Mutating a minibinder against a tetratricopeptide repeat protein

The target is a tetratricopeptide repeat protein from Brevibacillus laterosporus, or possibly one domain of it. The binding site is mostly helical, mixing hydrophobic and aromatic side chains with lysines, arginines and a few polar loop residues.

Target sequence: MSVKKKGYRFIIECIKYYRAIILYKTGQHHKAIPLLKECVEEVEDNRRLHRLNMLLEALFEIKNSQLIGELIKSQEKHFPLHVVTPYQHAQLGKYYKFKGTYLIENGQFETDIEFYLKSISFYAMIGSYQDIIECSKDIFYYHVLFRRGVL

Starting binder, 68 residues: GLSIDEIFDLIDFQVRKWFRFFDENDIFEDIFDSDDDDGSSREDRFFDFPDRFFQSPIDFLLEFRKRN

Folding the sequences together gives this model.
């Protein structure tokens, strides 16, 4: 594909994604989610993981556990083999927090902490202490307070 | 205040404006036709940029809409 065609394709992909984000942020989830799915599927570069995380966030809001599970099973093969940029680390941190939350909500308790800790490890590589604190609070909530019936 | 369609139009216009600038200055050629032998690291850093670049402007316009 020529550079001009790659440039044109890139702009269409950006505009489509920004339309999906505006739909999502204005509460039109029924329109946003199908469009976000398209936006994830059409890119193979570092945008894909960011877009996947936005789709997962939307799906958690509407509680579509089935599609969340399908994405977790199918999308990890597209993850970068070499995590180079701070952005990639942040996005992997966010993804593994979602995966941990999904597993807890579906009763797979022995593996949920593993993925919260994996999330923390990615955030630690970039010094994102706010995100580490949030993951640690989720571990405490799910394994101490919520499961003990305190909340 | 700003309608959701007006926000679409403002973001669309600005994205197309930046694209025109990139095209006119051969910036896509620097990114997509790179000779880097480090596994497309420059291309990877470029693709970190665009999806989050307008997130703050979108959030600003949505907040402005709420406040009239």
């Amino acid at each position: 594909m020529s550079v001009k065609k790659k440039g044109y394709r890139f702009i269409i992909e950006c505009i489509k994604y920004y339309r999906a984000i505006i739909l999502y942020k204005t509460g039109q989830h029924h329109k946003a989610i199908p469009l976000l799915k398209e936006c994830v599927e059409e890119v193979e570069d570092n945008r894909r993981l960011h877009r996947l995380n936005m789709l997962l966030e939307a799906l958690f809001e509407i509680k579509n556990s089935q599609l969340i599970g399908e994405l977790i099973k199918s999308q990890e093969k597209h993850f970068p083999l070499h995590v180079v940029t701070p952005y990639q680390h942040a996005q992997l941190g966010k993804y593994y927090k979602f995966k941990g939350t999904y597993l807890i909500e579906n009763g797979q308790f022995e593996t949920d902490i593993e993925f919260y800790l994996k999330s923390i490890s990615f955030y630690a590589m970039i010094g994102s202490y706010q995100d580490i604190i949030e993951c640690s609070k989720d571990i405490f909530y799910y394994h101490v307070l919520f499961r003990r019936g305190v909340l | 205040g700003l309608s959701i369609d007006e926000i679409f139009d403002l973001i669309d216009f600005q994205v197309r404006k930046w694209f025109r600038f990139f095209d006119e200055n051969d910036i896509f050629e620097d990114i997509f036709d790179s000779d880097d032998d480090d596994g497309s690291s420059r291309e990877d850093r470029f693709f970190d940029f665009p999806d989050r670049f307008f997130q703050s402007p979108i959030d600003f316009l949505l907040e402005f809409r709420k406040r009239n």

All structures and changes in binding here are computed, not measured. Each design mutates the parent, meaning the best binder so far. Residues belong to the binder unless marked as the target's.

Design 1. What is the verdict on F8W/R16A/Q55L: a help, a hindrance, or neither?

Prediction: A large hindrance. In the parent's first helix, F8 rests against target R19, I22 and L23, and R16 against target I15, while Q55 in the third helix only grazes target K25. Tryptophan may be too bulky, and alanine shortens the reach to target I15, but the variant has no reliable bound structure to check.

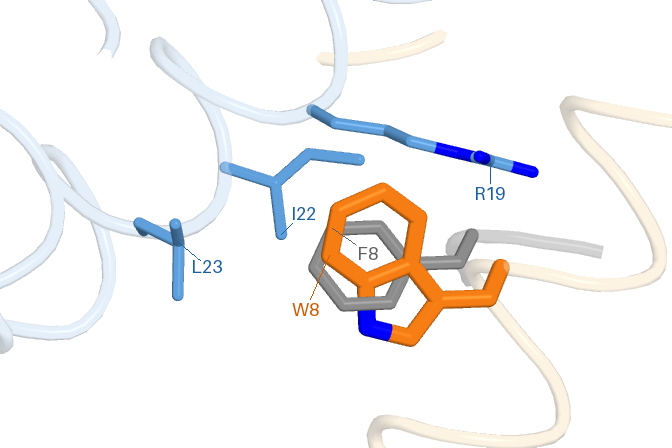
F8W beside target R19, I22 and L23, with the old side chain gray, the new one orange and target residues blue. Throughout, dashed lines are the polar contacts of just the one model drawn; the text goes by what most predictions agree on, which may be fewer bonds.

Design 2. Does the I7Y/R16I/F47R variant gain or lose affinity?

Prediction: It loses affinity, and its placement is uncertain. The parent's I7 touches target I22, R16 touches target I15, and F47 in the third helix lies against target F10, D45 and R47. Trading that ring for a positive charge beside a target arginine could be costly, though the other mutations may contribute.

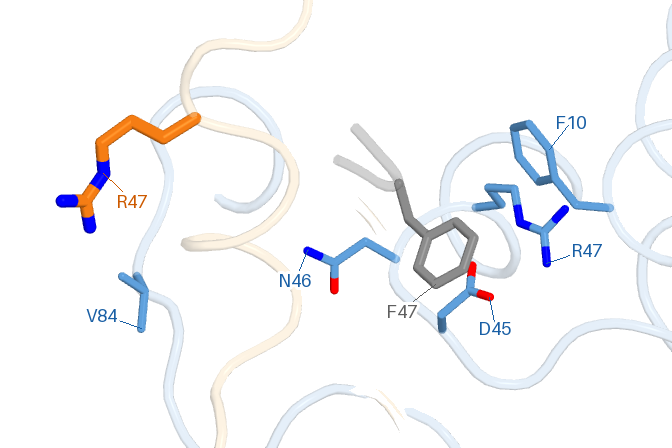
F47R laid onto the parent's pose, near target F10, D45 and R47.

Design 3. Does D23Y/D44N compromise binding relative to the parent?

Prediction: Yes, it does. The parent's D23 forms a salt bridge with target K4, and D44 has a backbone hydrogen bond with target N46. Both mutations remove a negative charge, which may matter against this lysine- and arginine-rich site, but the new contacts cannot be modelled reliably.

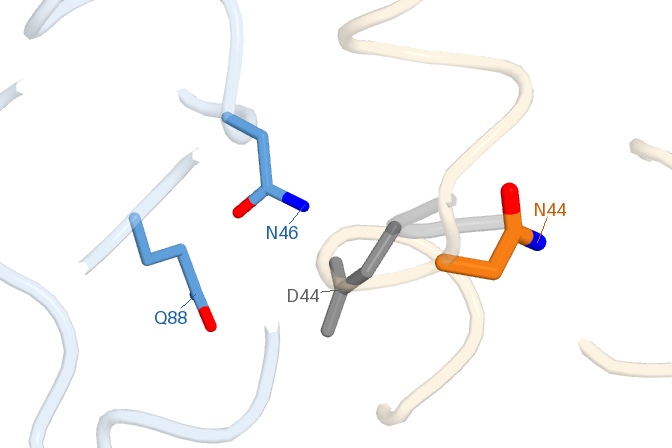
D44N near target N46 and Q88.

Design 4. Will F8A/F28Q/D48E let the binder engage the target more strongly?

Prediction: No, far less strongly, with no convincing complex. Alanine strips away the ring facing target R19, I22 and L23, and glutamine puts a polar group where F28, in the second helix, covers target G7 and F10. Glutamate lengthens D48, which hydrogen-bonds to target N46 and T85. Lost hydrophobic packing is a plausible cause.

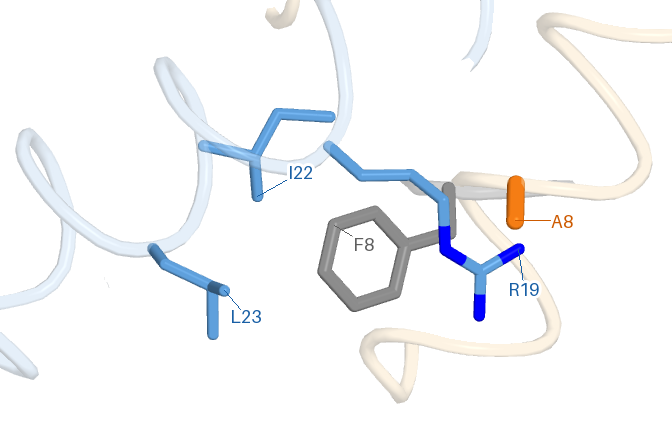
F8A beside target R19, I22 and L23.

Design 5. Should we worry that F19M/F32D might wreck binding?

Prediction: Yes, binding worsens sharply. The parent's F19 sits over target G7, Y8 and I11, and F32 meets target V3 and K6. Methionine lacks the flat ring, and aspartate is short and charged. Either could loosen the packing, though the resulting arrangement is unclear.

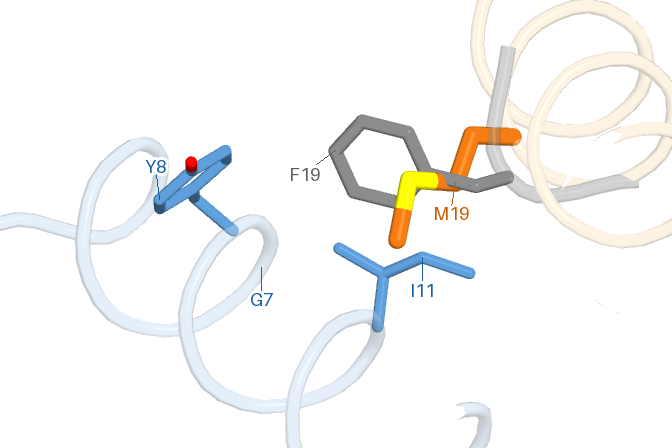
F19M laid onto the parent's pose, near target G7, Y8 and I11.

Design 6. Is F8T/D48S/D59S a help, a hindrance, or neither?

Prediction: A large hindrance, leaving no trustworthy pose. Threonine offers much less hydrophobic surface than F8. The serines shorten D48, which reaches target N46, T85 and Y87, and remove the charge that pairs D59 with target K25. These losses cannot be weighed separately.

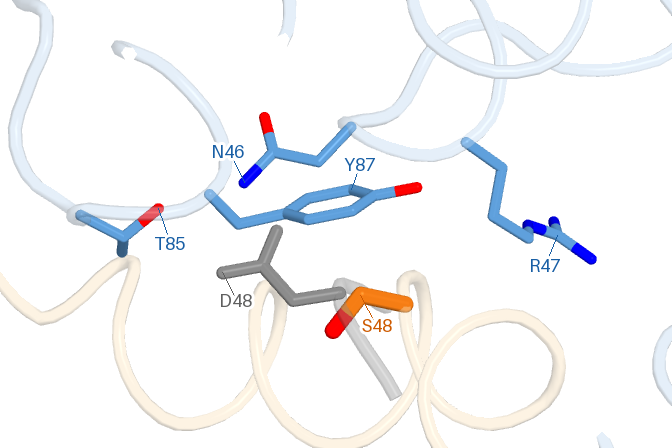
D48S laid onto the parent's pose, near target N46, T85 and Y87.

Design 7. Is affinity gained or lost with F8L/D44V/R52S?

Prediction: Much of it is lost, and the binder finds no dependable position. Leucine keeps position 8 hydrophobic, valine removes the acid near target N46, and serine gives up the long chain that R52 lays against target Y87. Larger, smaller and aliphatic replacements for F8 have all fared badly, suggesting that its shape matters, although none comes alone.

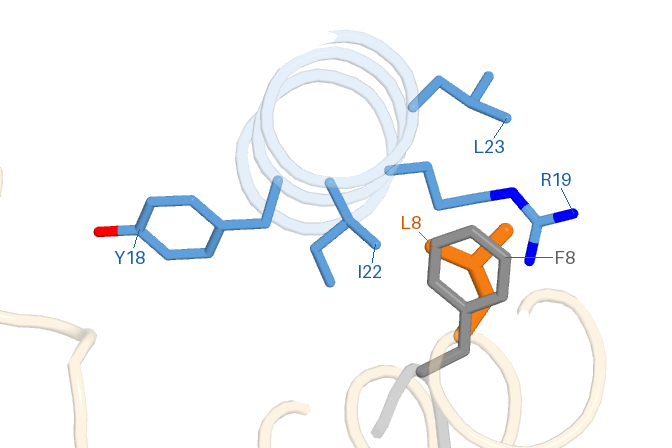
F8L beside target Y18, R19, I22 and L23.

Design 8. Does D12N/V15T/D48E compromise binding?

Prediction: No, it roughly matches the parent, which is kept. N12 still touches target I15, and T15 keeps target I15 and Y18 while losing target I11. E48 stays against target Y87 without the hydrogen bonds to target N46 and T85. Those bonds seem dispensable, which shifts suspicion in design 4 toward the lost phenylalanines.

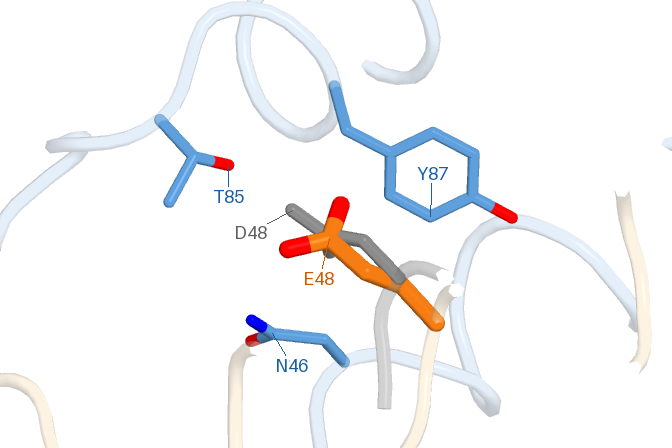
D48E near target N46, T85 and Y87.

Design 9. Will F47L/Q55K make the binder hold the target more strongly?

Prediction: No, less strongly, and the pose is doubtful. Leucine may cover target F10 and R47 less well than the F47 ring does. Lysine at 55 also brings a positive charge toward target K25, so repulsion is another possibility.

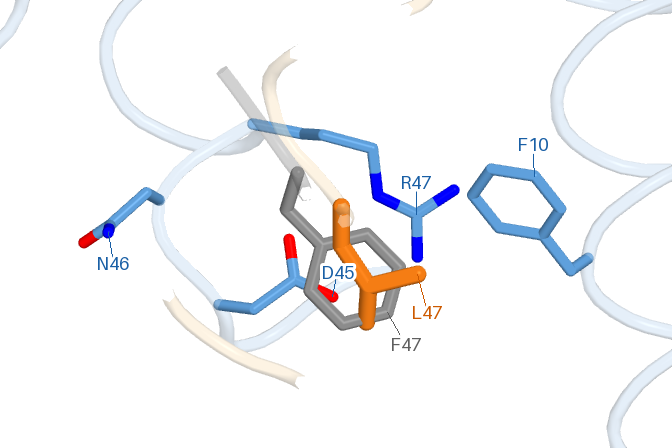
F47L beside target F10, D45 and R47.

Design 10. Should we worry about D12E/P50M/D51H?

Prediction: No, it greatly enhances binding and becomes the parent. E12 keeps the contact with target I15. In the third helix, M50 retains proline's packing on target F10 and the backbone hydrogen bond to target Y18, but leaves target R47. H51 exchanges aspartate's broader contacts, including a salt bridge to target R51, for packing and a hydrogen bond with target H50.

Elsewhere, F28 reaches target I11, D33 meets target V3, and D48 loses its hydrogen bonds. Replacing proline may let the helix settle better, but the contacts alone do not explain so large a gain, and no single mutation can claim it.

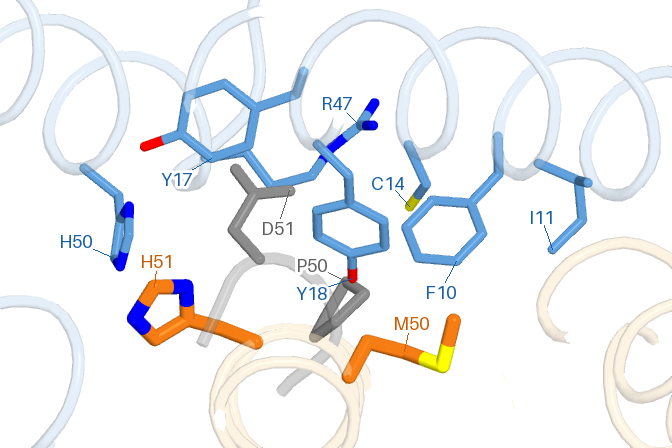
D51H and P50M among target F10, Y17, Y18, R47 and H50.

Design 11. What is the verdict on I4V/L62V?

Prediction: A help, and both valines pass into the new parent. V4, early in the first helix, still touches target T26. V62, late in the third, keeps leucine's contact with target K25 and adds target T26. Shorter side chains may let this edge of the interface fit more snugly.

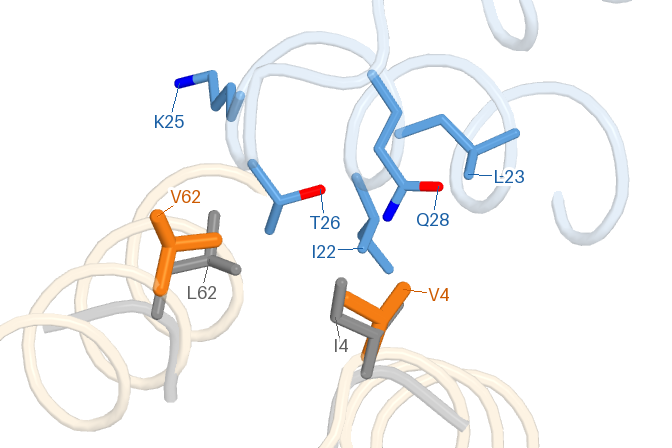
I4V and L62V near target I22, K25 and T26.

Design 12. Does F32W/R65W gain or lose affinity?

Prediction: It loses a great deal. In the parent, F32 now nestles against target K6 and F10, while R65 only brushes target T26. A larger ring at the packed position may not fit, though no reliable structure confirms this.

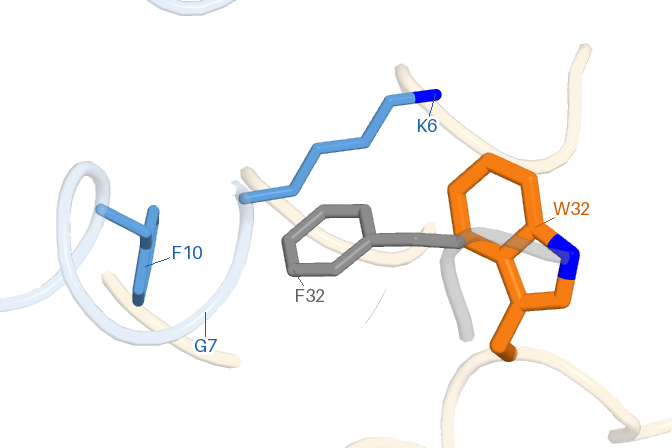
F32W laid onto the parent's pose, near target K6, G7 and F10.

Design 13. Does R16F/F47N/D48V compromise binding?

Prediction: Yes, severely, leaving the complex ill-defined. The parent's F47 now spans target F10, D45, R47 and Y87, a surface that small, polar asparagine is unlikely to cover. The hydrophobic replacements for R16, against target I15, and D48, against target Y87, may share the blame.

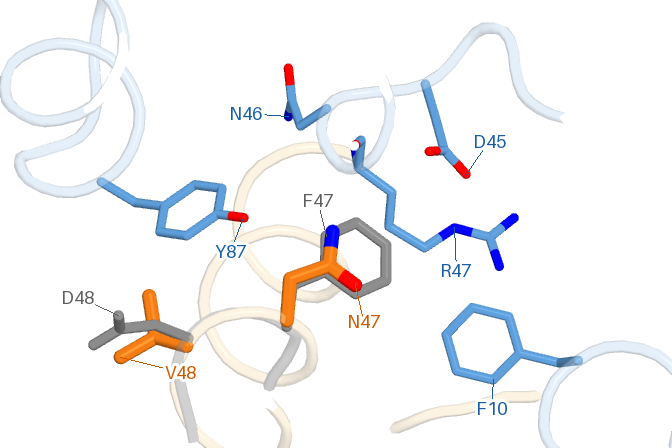
F47N and D48V near target F10, D45, R47 and Y87.

Design 14. Will D23E/D59N make the binder engage more strongly?

Prediction: No, about as strongly, so the parent stays. Position 23 now only skims target K4 with either acid. N59 replaces the salt bridge to target K25 with a hydrogen bond, suggesting that a neutral polar partner is enough.

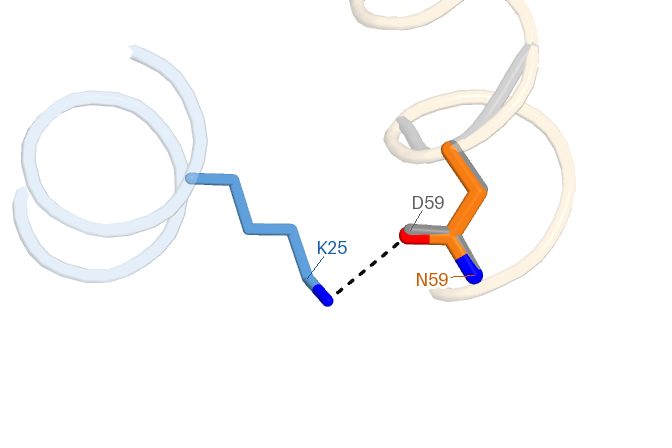
D59N beside target K25.

Design 15. Should we worry about D37E/F54I/Q55M?

Prediction: Yes, binding worsens. Position 37 has no lasting target contact before or after. I54 still touches target Y18, and M55 adds packing on target Y18, I21 and K25. H51 gains a hydrogen bond to target Y18, but I11 and V15 lose contact with that tyrosine and M50 loses its backbone bond to it. The rearrangement seems to cost more than it brings.

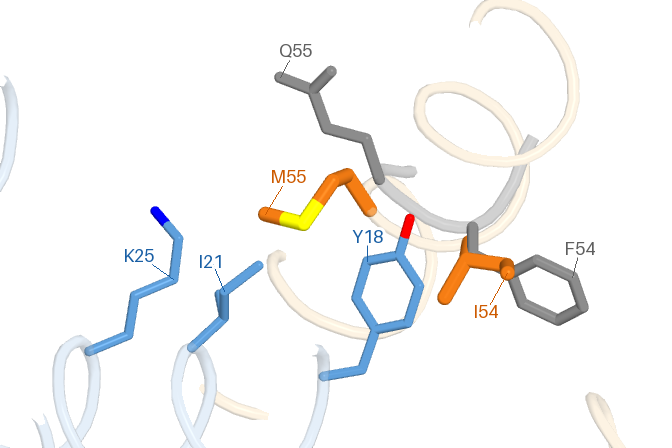
Q55M and F54I beside target Y18, I21 and K25.

Design 16. Is F47R/R65K a help, a hindrance, or neither?

Prediction: A large hindrance, with no credible pose. R65K is a conservative change that lies at the fringe, near target T26. The likelier cause is again the loss of the F47 ring from target F10, D45, R47 and Y87.

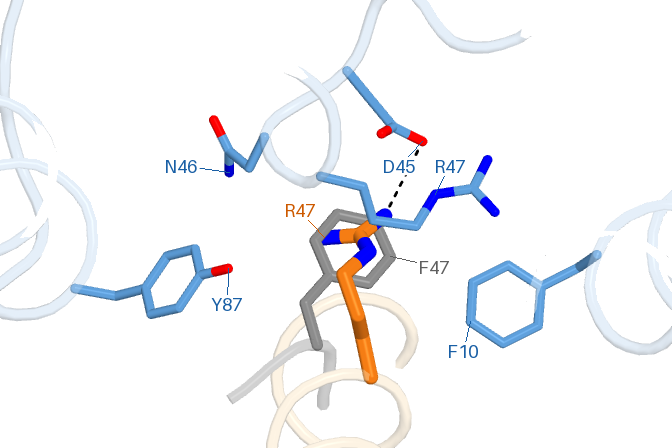
F47R among target F10, D45, R47 and Y87.

Design 17. Is affinity gained or lost with V15A/F28L?

Prediction: It is lost. A15 keeps target Y18 but no longer reaches target I11 or I15. Where F28 presses on target G7 and I11, leucine only grazes target V3 and G7. Both mutations appear to leave hydrophobic surface underfilled.

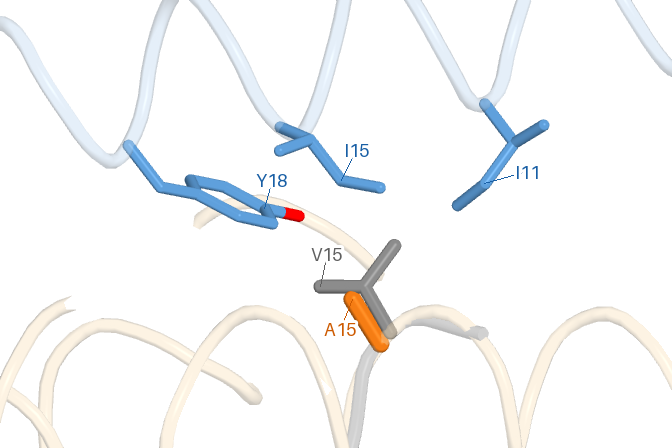
V15A beside target I11, I15 and Y18.

Design 18. Does V15L/D23E/F28L compromise binding?

Prediction: Yes, it does. L15 keeps valine's contacts and adds target C14, and E23 remains marginal at target K4. L28 again makes little contact, while F19 loses target Y8 and F32 loses target K6. Since this design and the previous one share F28L, that ring probably matters, though changing the size of V15 may also hurt.

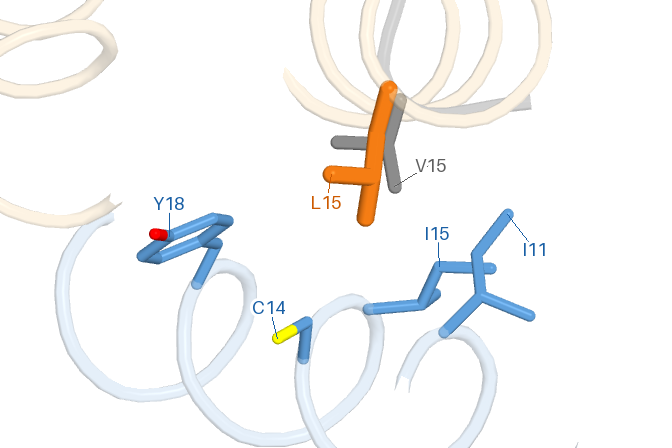
V15L beside target I11, C14, I15 and Y18.

Design 19. Will S40E/D59N/R65W let the binder engage more strongly?

Prediction: No, about as strongly, and the parent is kept. E40 hydrogen-bonds to target N46 and Q88, where serine hardly reaches. N59 again hydrogen-bonds to target K25, and W65 settles against target T26. These peripheral contacts seem to add little, and the tolerance of R65W points to F32W as the trouble in design 12.

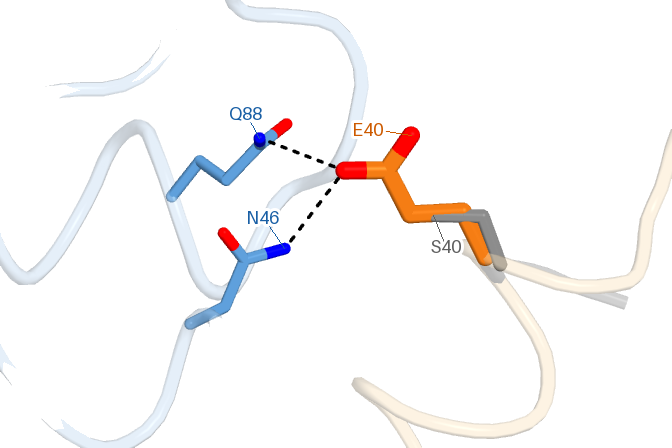
S40E near target N46 and Q88.

The best binder is design 11, carrying I4V/D12E/P50M/D51H/L62V. It is predicted to bind far better than the start, with a confidently modelled interface in which E12 forms a salt bridge to target R19 and H51 lies against target Y17, H50 and Y87.

Final sequence: GLSVDEIFDLIEFQVRKWFRFFDENDIFEDIFDSDDDDGSSREDRFFDFMHRFFQSPIDFLVEFRKRN

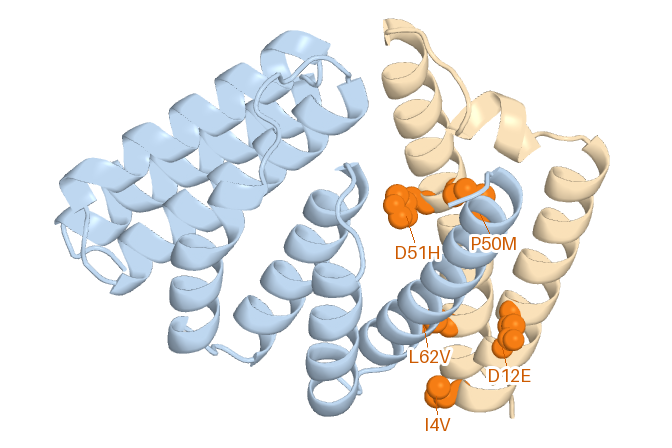
The final complex, with the target pale blue, the binder pale orange and side chains that differ from the start as orange spheres.

The predictions favor a binder that covers the target's hydrophobic helical face with phenylalanines: F8 on target R19, I22 and L23, F19 and F28 around target G7 and I11, F32 and F47 around target F10, and F54 on target Y18. Aliphatic I7, I11, V15 and I58 fill in along target I15, Y18 and I22. The favored additions are E12, M50 and H51 as a group, and the pair of valines at 4 and 62 beside target T26. Position 59 can offer target K25 either an acid or an amide.

The predictions argue against replacing those phenylalanines, even with leucine or tryptophan, and against disturbing the packing around target Y18, while extra contacts at the rim bring no clear gain. Because every design combines mutations, each preference at a single position remains an inference.